# Side-chain replacements in a minibinder against a Mycolicibacterium helix-turn-helix protein

The target is a helix-turn-helix domain-containing protein from Mycolicibacterium, or possibly one domain of it: MYYRKRPRQSAVDTALFAERLNNLFATIHPPARGPYRNSEVTQALARRGHVLSDPYLSQLRRGIRTRPSPQTVQQLAEFFGVRTEYLDGRDSRYTRALDGELDWLRLARDESVREVTTALLALPSGVREDLLESTGSLANRGEPAVNHPRGIRLDVVSIDA

The starting design is a minibinder of 64 residues: SEELKKEYRDFLIAGLKKFVELFKKFLKARASGENPSEAMEELAEYARELMEKMKEYEKRLAAQ

Computed backbone of the complex, before any changes:
């Protein structure tokens, strides 16, 4: 008797759940604060009638617990404002598009990326235009806001005549 | 000193040029439907390295 199923169906879904859940924590939170704490998420779910303990959520995020109920998946997806599809481990047009947007948001929140972008935008216009010749629209398209106020000293990047 | 300011300017121009190149790589991966996470990590890591070196130049200039 031959019986061998590809482990891809269960194992990949399990590994991808924790990865994607942590991606949501890392990227989807109010701009004026850091990521939600586990307790904030579990308290929000409890207010909706779904009991999920902090230790259990921690184990889900660490990959120690691997098969959350469909209701838990749904409630976590609703908390972050995404389709359950993202947490089910599926590979779809939706999940690929969402990963792309979360990567963009992660870059927008990265302090070093923000500070370097600020330095780029503060260059003398001639220098900046030379650097951005094929990406000039990037600076003008309203990319995720460069919202870090900390200036990098740029007065030394003057163009001498 | 004038030499240090020139060194910093040359470093910044070269470093920001590479930052733009890496940003284009990330955008290209997104647009092509490829998984952009590797390009994103490369960009973020380079930004951290560039930022650290910029801070070192700032300290050297402040010490004058």
């Amino acid at each position: 008797m031959y019986y061998r199923k590809r482990p891809r169906q269960s194992a990949v879904d399990t590994a991808l759940f924790a990865e994607r859940l942590n991606n949501l924590f890392a990227t989807i939170h109010p701009p004026a604060r850091g990521p939600y704490r586990n307790s904030e998420v579990t308290q929000a779910l409890a207010r909706r009638g779904h009991v999920l303990s902090d230790p259990y959520l921690s184990q889900l995020r660490r990959g120690i617990r691997t098969r959350p109920s469909p209701q838990t998946v749904q409630q976590l997806a609703e908390f972050f404002g995404v389709r359950t599809e993202y947490l089910d481990g599926r590979d779809s047009r939706y999940t690929r598009a969402l990963d792309g947007e979360l990567d963009w948001l992660r870059l927008a929140r990265d302090e070093s990326v923000r500070e370097v972008t600020t330095a780029l935008l503060a260059l003398p216009s001639g220098v900046r235009e030379d650097l951005l010749e094929s990406t000039g629209s990037l600076a003008n398209r309203g990319e995720p806001a460069v919202n870090h106020p900390r200036g990098i000293r740029l007065d030394v990047v003057s163009i001498d005549a | 000193s004038e030499e240090l300011k020139k060194e910093y300017r040359d470093f910044l121009i070269a470093g920001l040029k590479k930052f733009v190149e890496l940003f284009k790589k990330f955008l290209k991966a997104r647009a092509s439907g490829e998984n952009p996470s590797e390009a994103m990590e490369e960009l973020a890591e380079y930004a951290r390295e560039l930022m650290e070196k910029m801070k070192e130049y700032e300290k050297r200039l402040a010490a004058q």

The site is largely helical. Target residues Trp104, Leu107, Val113, Val116, Leu120, Leu131 and Leu132 offer a hydrophobic surface, accompanied by the acidic Glu101, Asp103 and Asp110. The starting binder lays two helices against it and also reaches the target's C-terminal stretch, from Ile152 to Val157.

Every gain, loss or lack of change described here, like every structure, is computed rather than measured. Each step modifies the incumbent, the best design so far.

## Step 1: Ala47 to Gln

In the prediction, Ala47 to Gln seems to diminish affinity. Ala47, on the binder's second helix, rests its methyl group against target Ser112 and Val113. Glutamine is longer and polar, so it may not fit there, although the variant has no reliable pose in which to check. The starting design remains the incumbent.

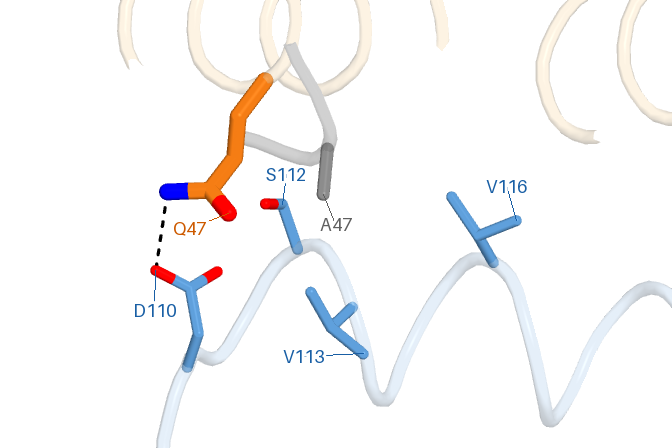
Ala47 to Gln near target Asp110, Ser112, Val113 and Val116, with the old side chain gray, the new one orange and target residues blue. Here and below, any dashes link polar atoms that lie close in one sampled model; the text goes by what most predictions agree on, which may be fewer bonds.

## Step 2: Phe19 to His and Arg30 to Glu

Phe19 to His with Arg30 to Glu is expected to weaken binding. Both sit on the first helix, where Phe19 contacts target Val116 and Arg30 forms a salt bridge with target Glu101. Histidine makes a hydrophobic contact more polar, and glutamate would set one acid against another. Either could be responsible, and neither is kept.

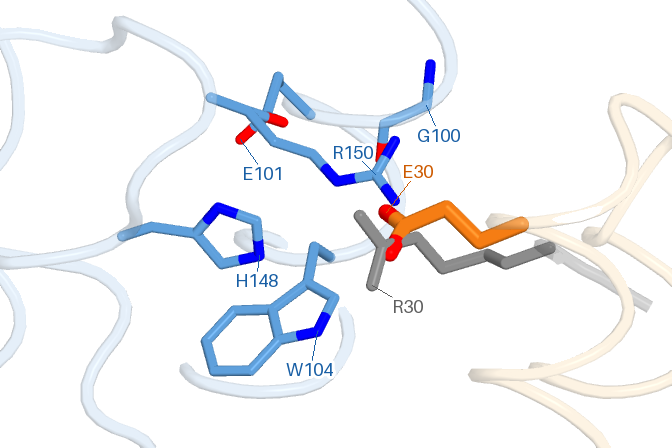
Arg30 to Glu, with target Gly100, Glu101 and Trp104.

## Step 3: Lys17 to Met and Ala47 to Pro

Per the model, binding after Lys17 to Met and Ala47 to Pro moves downward relative to the incumbent. Lys17, on the first helix, lies against target Leu131, a contact methionine could plausibly maintain. Proline lacks the amide hydrogen that a helix needs and may distort the binder beside target Ser112 and Val113. That makes it the likelier culprit, but the pair is tested and dropped together.

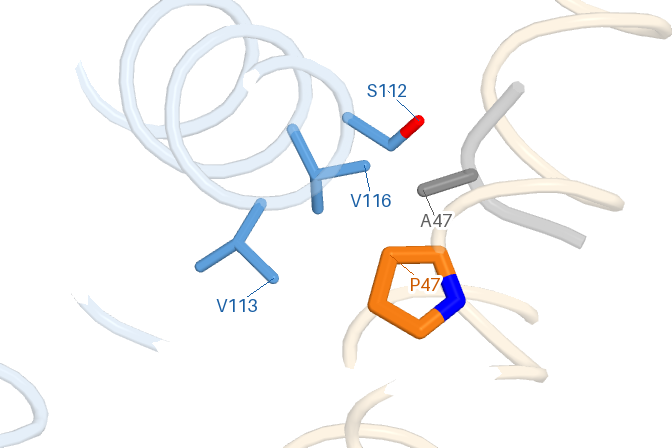
Ala47 to Pro beside target Ser112, Val113 and Val116.

## Step 4: Lys5 to Glu and Leu12 to Ile

For the variant with Lys5 to Glu and Leu12 to Ile, predicted binding deteriorates. Early in the first helix, Lys5 meets target Val156 and Leu12 meets target Val157. One replacement reverses a charge, while the other moves a branch closer to the backbone. The original contacts do not reveal which matters, and both original residues stay.

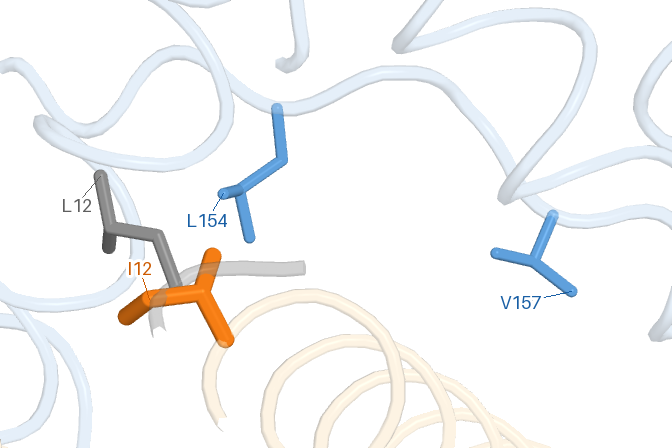
Leu12 to Ile, with target Leu154 and Val157.

## Step 5: Val20 to Thr

Applied to the incumbent, Val20 to Thr is predicted to disfavor binding. Val20 projects from the first helix among target Leu120, Leu132 and Thr135. Threonine has nearly the same shape but exchanges a methyl for a hydroxyl. The likely cost is burying a polar group among leucines, which cannot replace its hydrogen bonds to water. Valine stays.

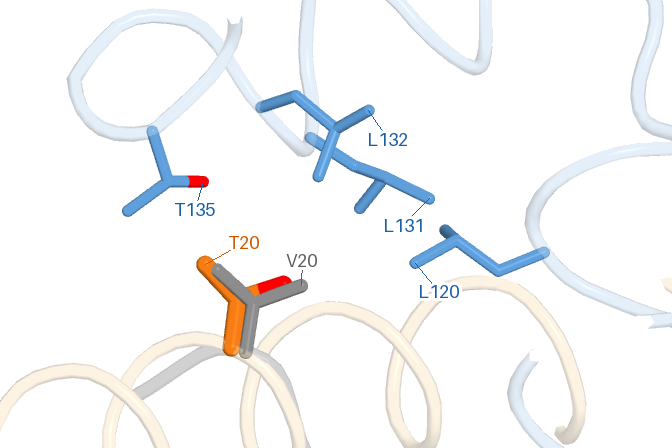
Val20 to Thr, laid onto the incumbent's pose among target Leu120, Leu131, Leu132 and Thr135.

## Step 6: Met40 to Tyr

Met40 to Tyr seems to lower the computed affinity. From the second helix, Met40 fits against target Asp103, Arg106 and Leu107. A flexible methionine can follow an uneven surface that a rigid aromatic ring may be unable to match. The replacement is discarded.

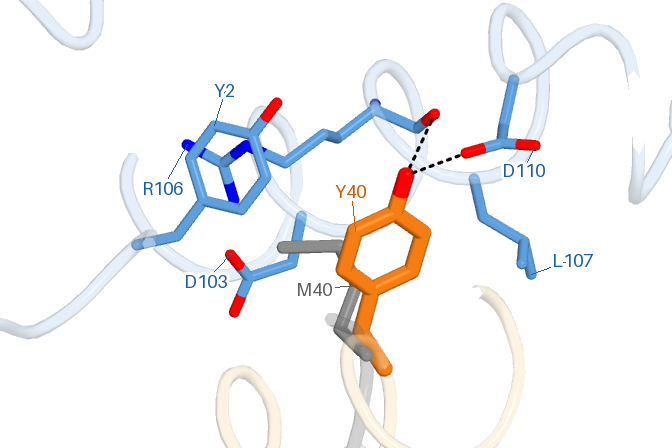
Met40 to Tyr near target Asp103, Arg106, Leu107 and Asp110.

## Step 7: Leu50 to Tyr

Leu50 to Tyr is expected to weaken binding. Leu50 makes an aliphatic contact from the second helix to target Val116, which binder Phe19 also touches. Tyrosine may crowd this shared space or leave its hydroxyl without a partner. Leucine is retained.

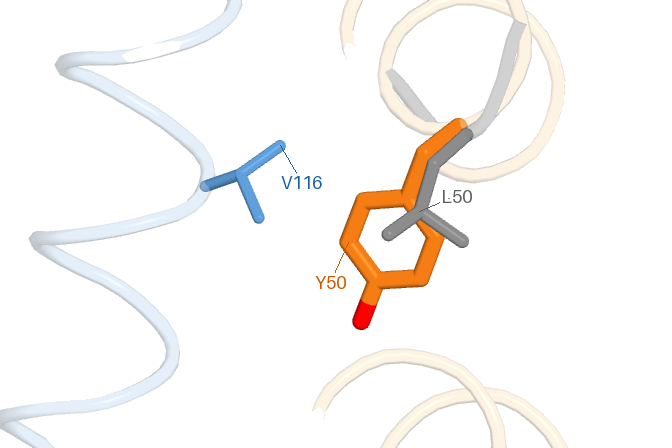
Leu50 to Tyr, superimposed on the incumbent's pose beside target Val116.

## Step 8: Lys24 to Glu

After Lys24 to Glu, modelled binding moves downward. Lys24, on the first helix, touches target Ser134 and forms a hydrogen bond with it. Glutamate cannot donate that bond and brings negative charge toward an already acidic site. Either effect might contribute, so this does not show that lysine itself is required. The incumbent is unchanged.

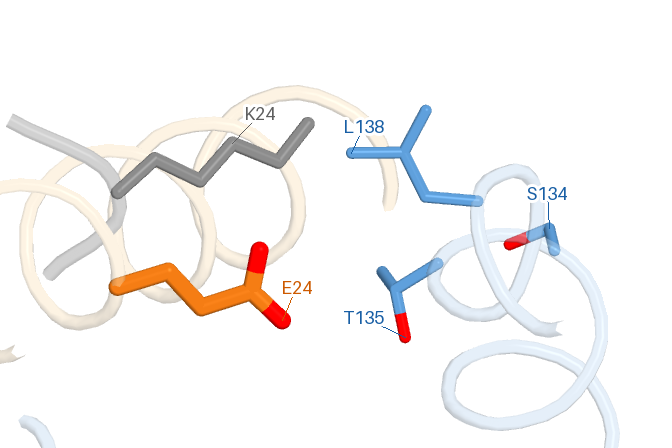
Lys24 to Glu, with target Ser134, Thr135 and Leu138.

## Step 9: Arg30 to Pro

For the Arg30 to Pro variant, binding probably deteriorates, according to the model. Proline removes the charge that pairs with target Glu101 and may also disturb the first helix. This loss and the one in step 2 are consistent with a useful salt bridge, though neither isolates its contribution. Arginine stays.

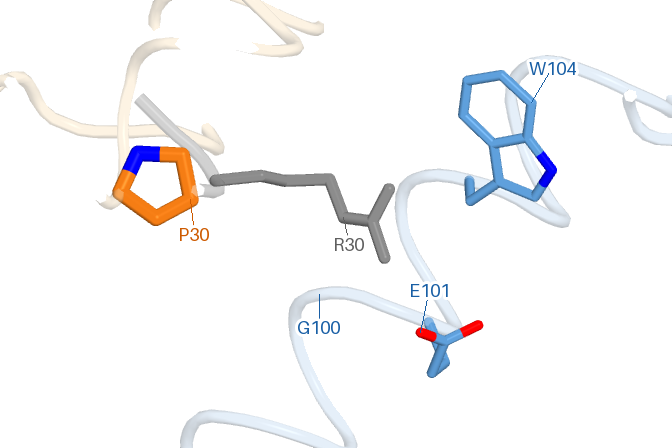
Arg30 to Pro, placed on the incumbent's pose near target Gly100, Glu101 and Trp104.

## Step 10: Lys55 to Met

Applied to the incumbent, Lys55 to Met disfavors binding in the calculation. Lys55, on the second helix, only grazes target Glu115. Losing a longer-range attraction to that acid could matter, but so marginal a contact does not really explain the result. Lysine is kept.

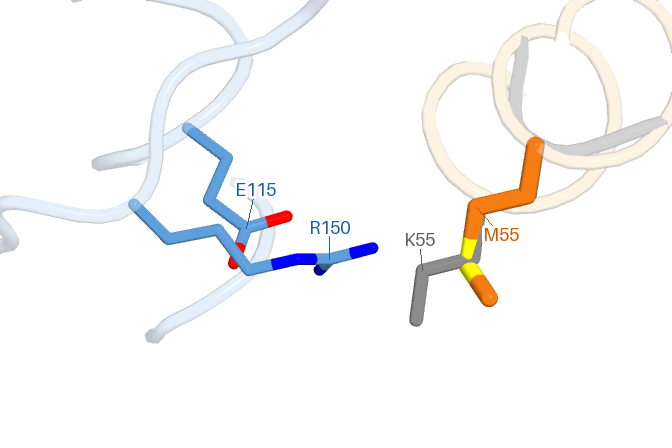
Lys55 to Met, overlaid on the incumbent's pose with target Glu115 and Arg150.

## Step 11: Leu27 to Val and Pro36 to Asn

Leu27 to Val with Pro36 to Asn seems to diminish predicted affinity. Leu27, on the first helix, leans on target Trp104, while Pro36, early in the second, brushes target Asp103. Valine may be too short to reach the indole ring and is less suited to a helix, but its effect cannot be separated from that of asparagine. Neither goes forward.

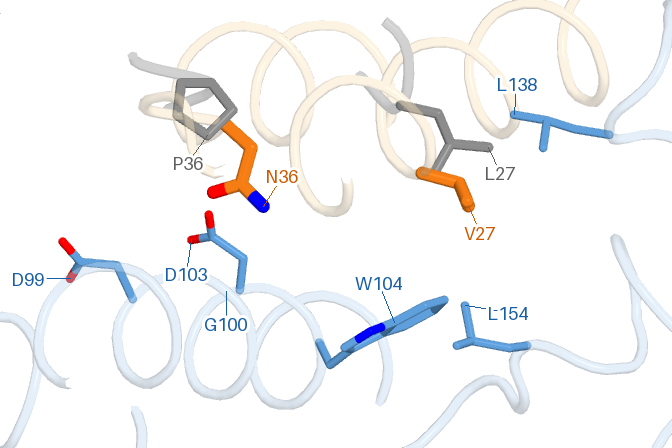
Leu27 to Val and Pro36 to Asn, with target Asp99, Gly100, Asp103 and Trp104.

## Step 12: Phe23 to Leu

Phe23 to Leu is expected to weaken binding. Phe23 lies one helical turn from binder Leu27 and also contacts target Trp104. Leucine preserves hydrophobic character but gives up the broad, flat ring, which suggests that size or aromatic shape matters here. Phenylalanine remains.

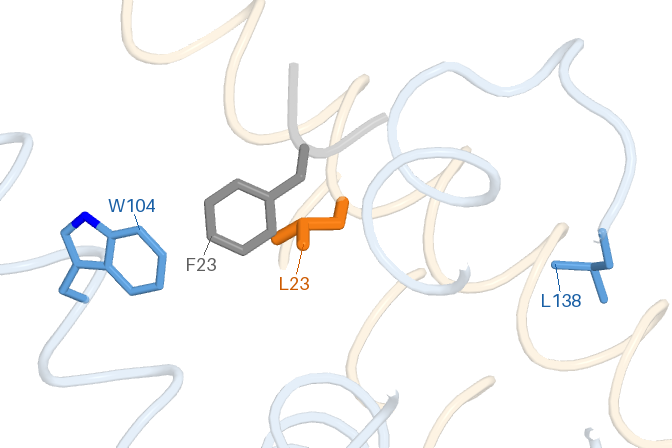
Phe23 to Leu beside target Trp104 and Leu138.

## Step 13: Ala47 to Gly

Per the model, Ala47 to Gly shifts binding downward. Glycine removes the methyl that meets target Ser112 and Val113, and it tends to loosen helices. Taken with the glutamine and proline variants, this suggests a position suited to a small side chain that supports the helix. The starting design is still the incumbent.

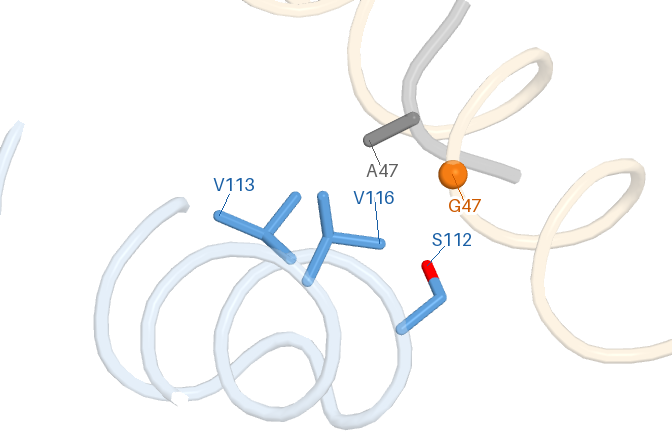
Ala47 to Gly opposite target Ser112, Val113 and Val116.

## Step 14: Met51 to Leu

For the Met51 to Leu variant, predicted binding to the target improves. Met51, on the second helix, contacts target Ser112, Glu115 and Ile152. Leucine keeps Ser112 and Glu115 but lets go of Ile152, so no new partner explains the gain. It may fit the helical surface better, or lose less freedom on binding because it has fewer rotatable bonds. This variant becomes the incumbent.

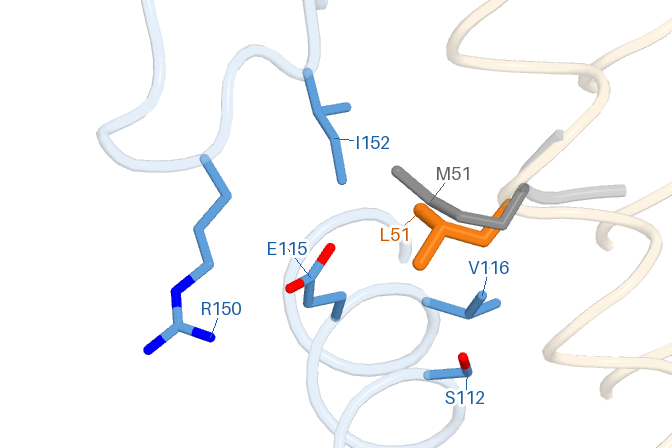
Met51 to Leu among target Ser112, Glu115, Val116, Arg150 and Ile152.

## Step 15: Leu27 to Trp

Applied to the new incumbent, Leu27 to Trp is predicted to disfavor binding strongly. Leu27 sits against target Trp104, and with a second indole in its place the binder can no longer be positioned with confidence. Crowding is a reasonable inference. Since the pair containing the smaller valine also loses, leucine may be close to the preferred size, and it stays.

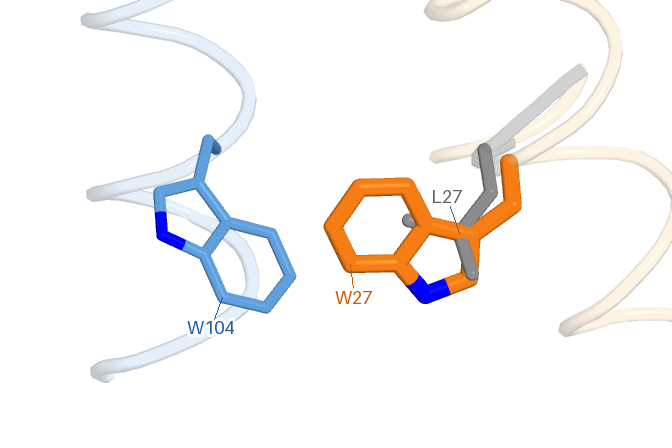
Leu27 to Trp next to target Trp104.

## Step 16: Phe23 to Tyr

Phe23 to Tyr seems to reduce modelled affinity. The ring that meets target Trp104 gains only a hydroxyl, which may lack room or a hydrogen-bond partner. Together with step 12, this points to a preference for a side chain that is both aromatic and nonpolar. The incumbent keeps Phe23.

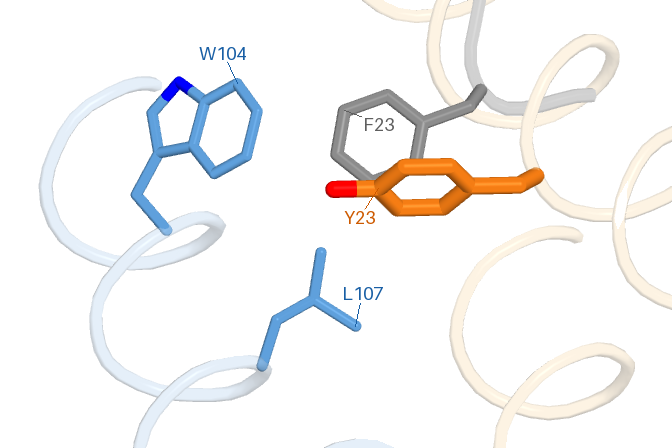
Phe23 to Tyr, with target Trp104 and Leu107.

## Step 17: Ser37 to Arg

Ser37 to Arg is expected to improve binding. Ser37, early in the second helix, forms a hydrogen bond with target Asp103. Arginine lies against that same residue and makes salt bridges with target Glu19, Asp99 and Asp103. Its length and positive charge appear to suit an acidic cluster that serine cannot span. Elsewhere, binder Arg30 loses a contact with target Trp104, but the balance is favorable, and Arg37 joins Leu51 in the incumbent.

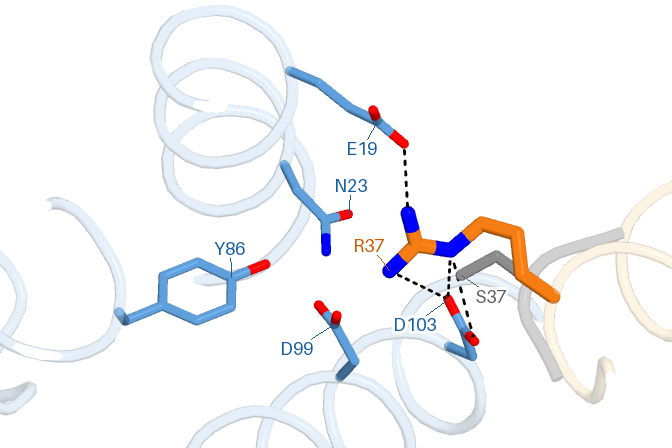
Ser37 to Arg among target Glu19, Asn23, Tyr86, Asp99 and Asp103.

## Step 18: Lys24 to Ala and Pro36 to Ser

Per the model, binding after Lys24 to Ala and Pro36 to Ser moves sharply upward. In the incumbent, Lys24 now donates a hydrogen bond to the backbone of target Leu132. Alanine trades this for a nonpolar contact with target Leu138. Where Pro36 scarcely reaches target Asp103, serine forms a hydrogen bond with it, and the backbone of binder Arg37 gains one to Asp103 as well.

Backbone amides near the start of a helix are natural partners for a carboxylate, so serine may help this end settle onto the target's aspartate. Asparagine at position 36 belongs to a losing pair in step 11, so removing proline is no guarantee of a gain. Neither Ala24 nor Ser36 is tested alone, and they enter the incumbent together.

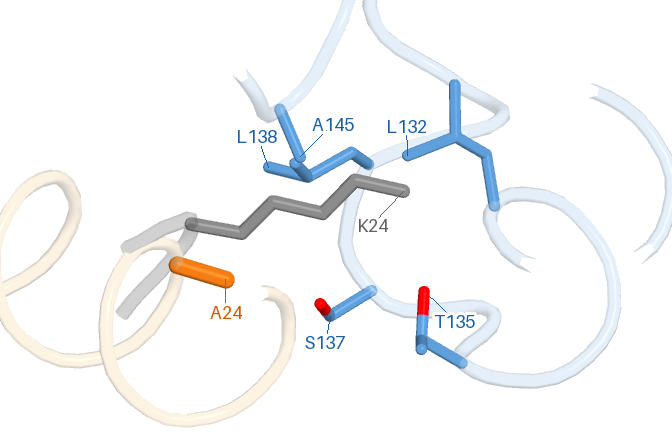
Lys24 to Ala near target Leu132, Thr135, Ser137 and Leu138.

## Step 19: Ile13 to Leu

For the Ile13 to Leu variant, computed binding persists about unchanged. Ile13, on the first helix, makes only glancing contact with target Val127 and Leu131. Leucine skims these and target Leu123 too. Exchanging similar side chains at the edge of an interface plausibly changes little, and the incumbent retains isoleucine.

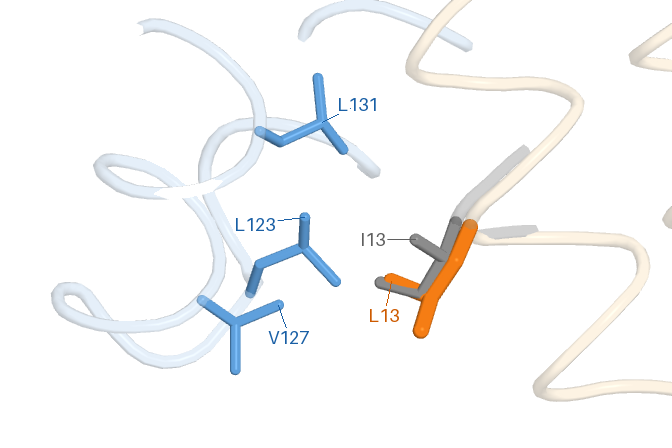
Ile13 to Leu beside target Leu123, Val127 and Leu131.

## The resulting design

The best design overall comes from step 18 and is predicted to bind far better than the start, with a confidently modelled interface. It carries Lys24 to Ala, Pro36 to Ser, Ser37 to Arg and Met51 to Leu.

Its sequence is: SEELKKEYRDFLIAGLKKFVELFAKFLKARASGENSREAMEELAEYARELLEKMKEYEKRLAAQ

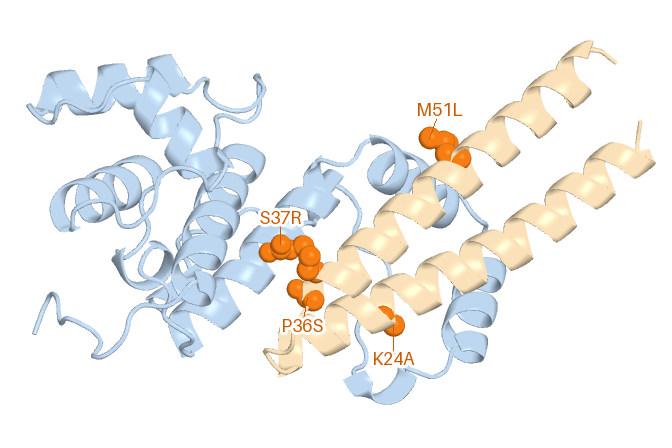
The whole final complex, with the target pale blue, the binder pale orange and the side chains that differ from the start as orange spheres.

## What this target wants from a binder

The predictions favor a closely fitted hydrophobic face. On the binder's first helix, Phe23, Phe26 and Leu27 gather around target Trp104, Phe19 covers target Val113 and Val116, and Leu16 and Val20 meet the patch around target Leu120. On the second, Met40 and Leu43 contact target Leu107, while Ala47, Leu50 and Leu51 follow the target from Ser112 to Val116. The preferred side chains are a nonpolar ring at binder position 23, valine at 20, flexible methionine at 40, small alanine at 47, and leucine at 27, 50 and 51. The case for Leu16, Phe26 and Leu43 rests on contacts alone.

Beside this face, the predictions favor positive charges and hydrogen-bond donors directed at the target's acids. Binder Arg30 pairs with target Glu101, and binder Arg37 with target Glu19, Asp99 and Asp103. Binder Ser36 and Ala24 are favored as a pair, meeting target Asp103 and Leu138 respectively.

The predictions argue against extra bulk at binder positions 27, 40, 47 and 50, added hydroxyls at 20 and 23, and smaller residues at 23 and 47. They also disfavor glutamate at 24, methionine at 55 and proline at 30, and, on the weaker evidence of paired replacements, glutamate at 30 and proline at 47.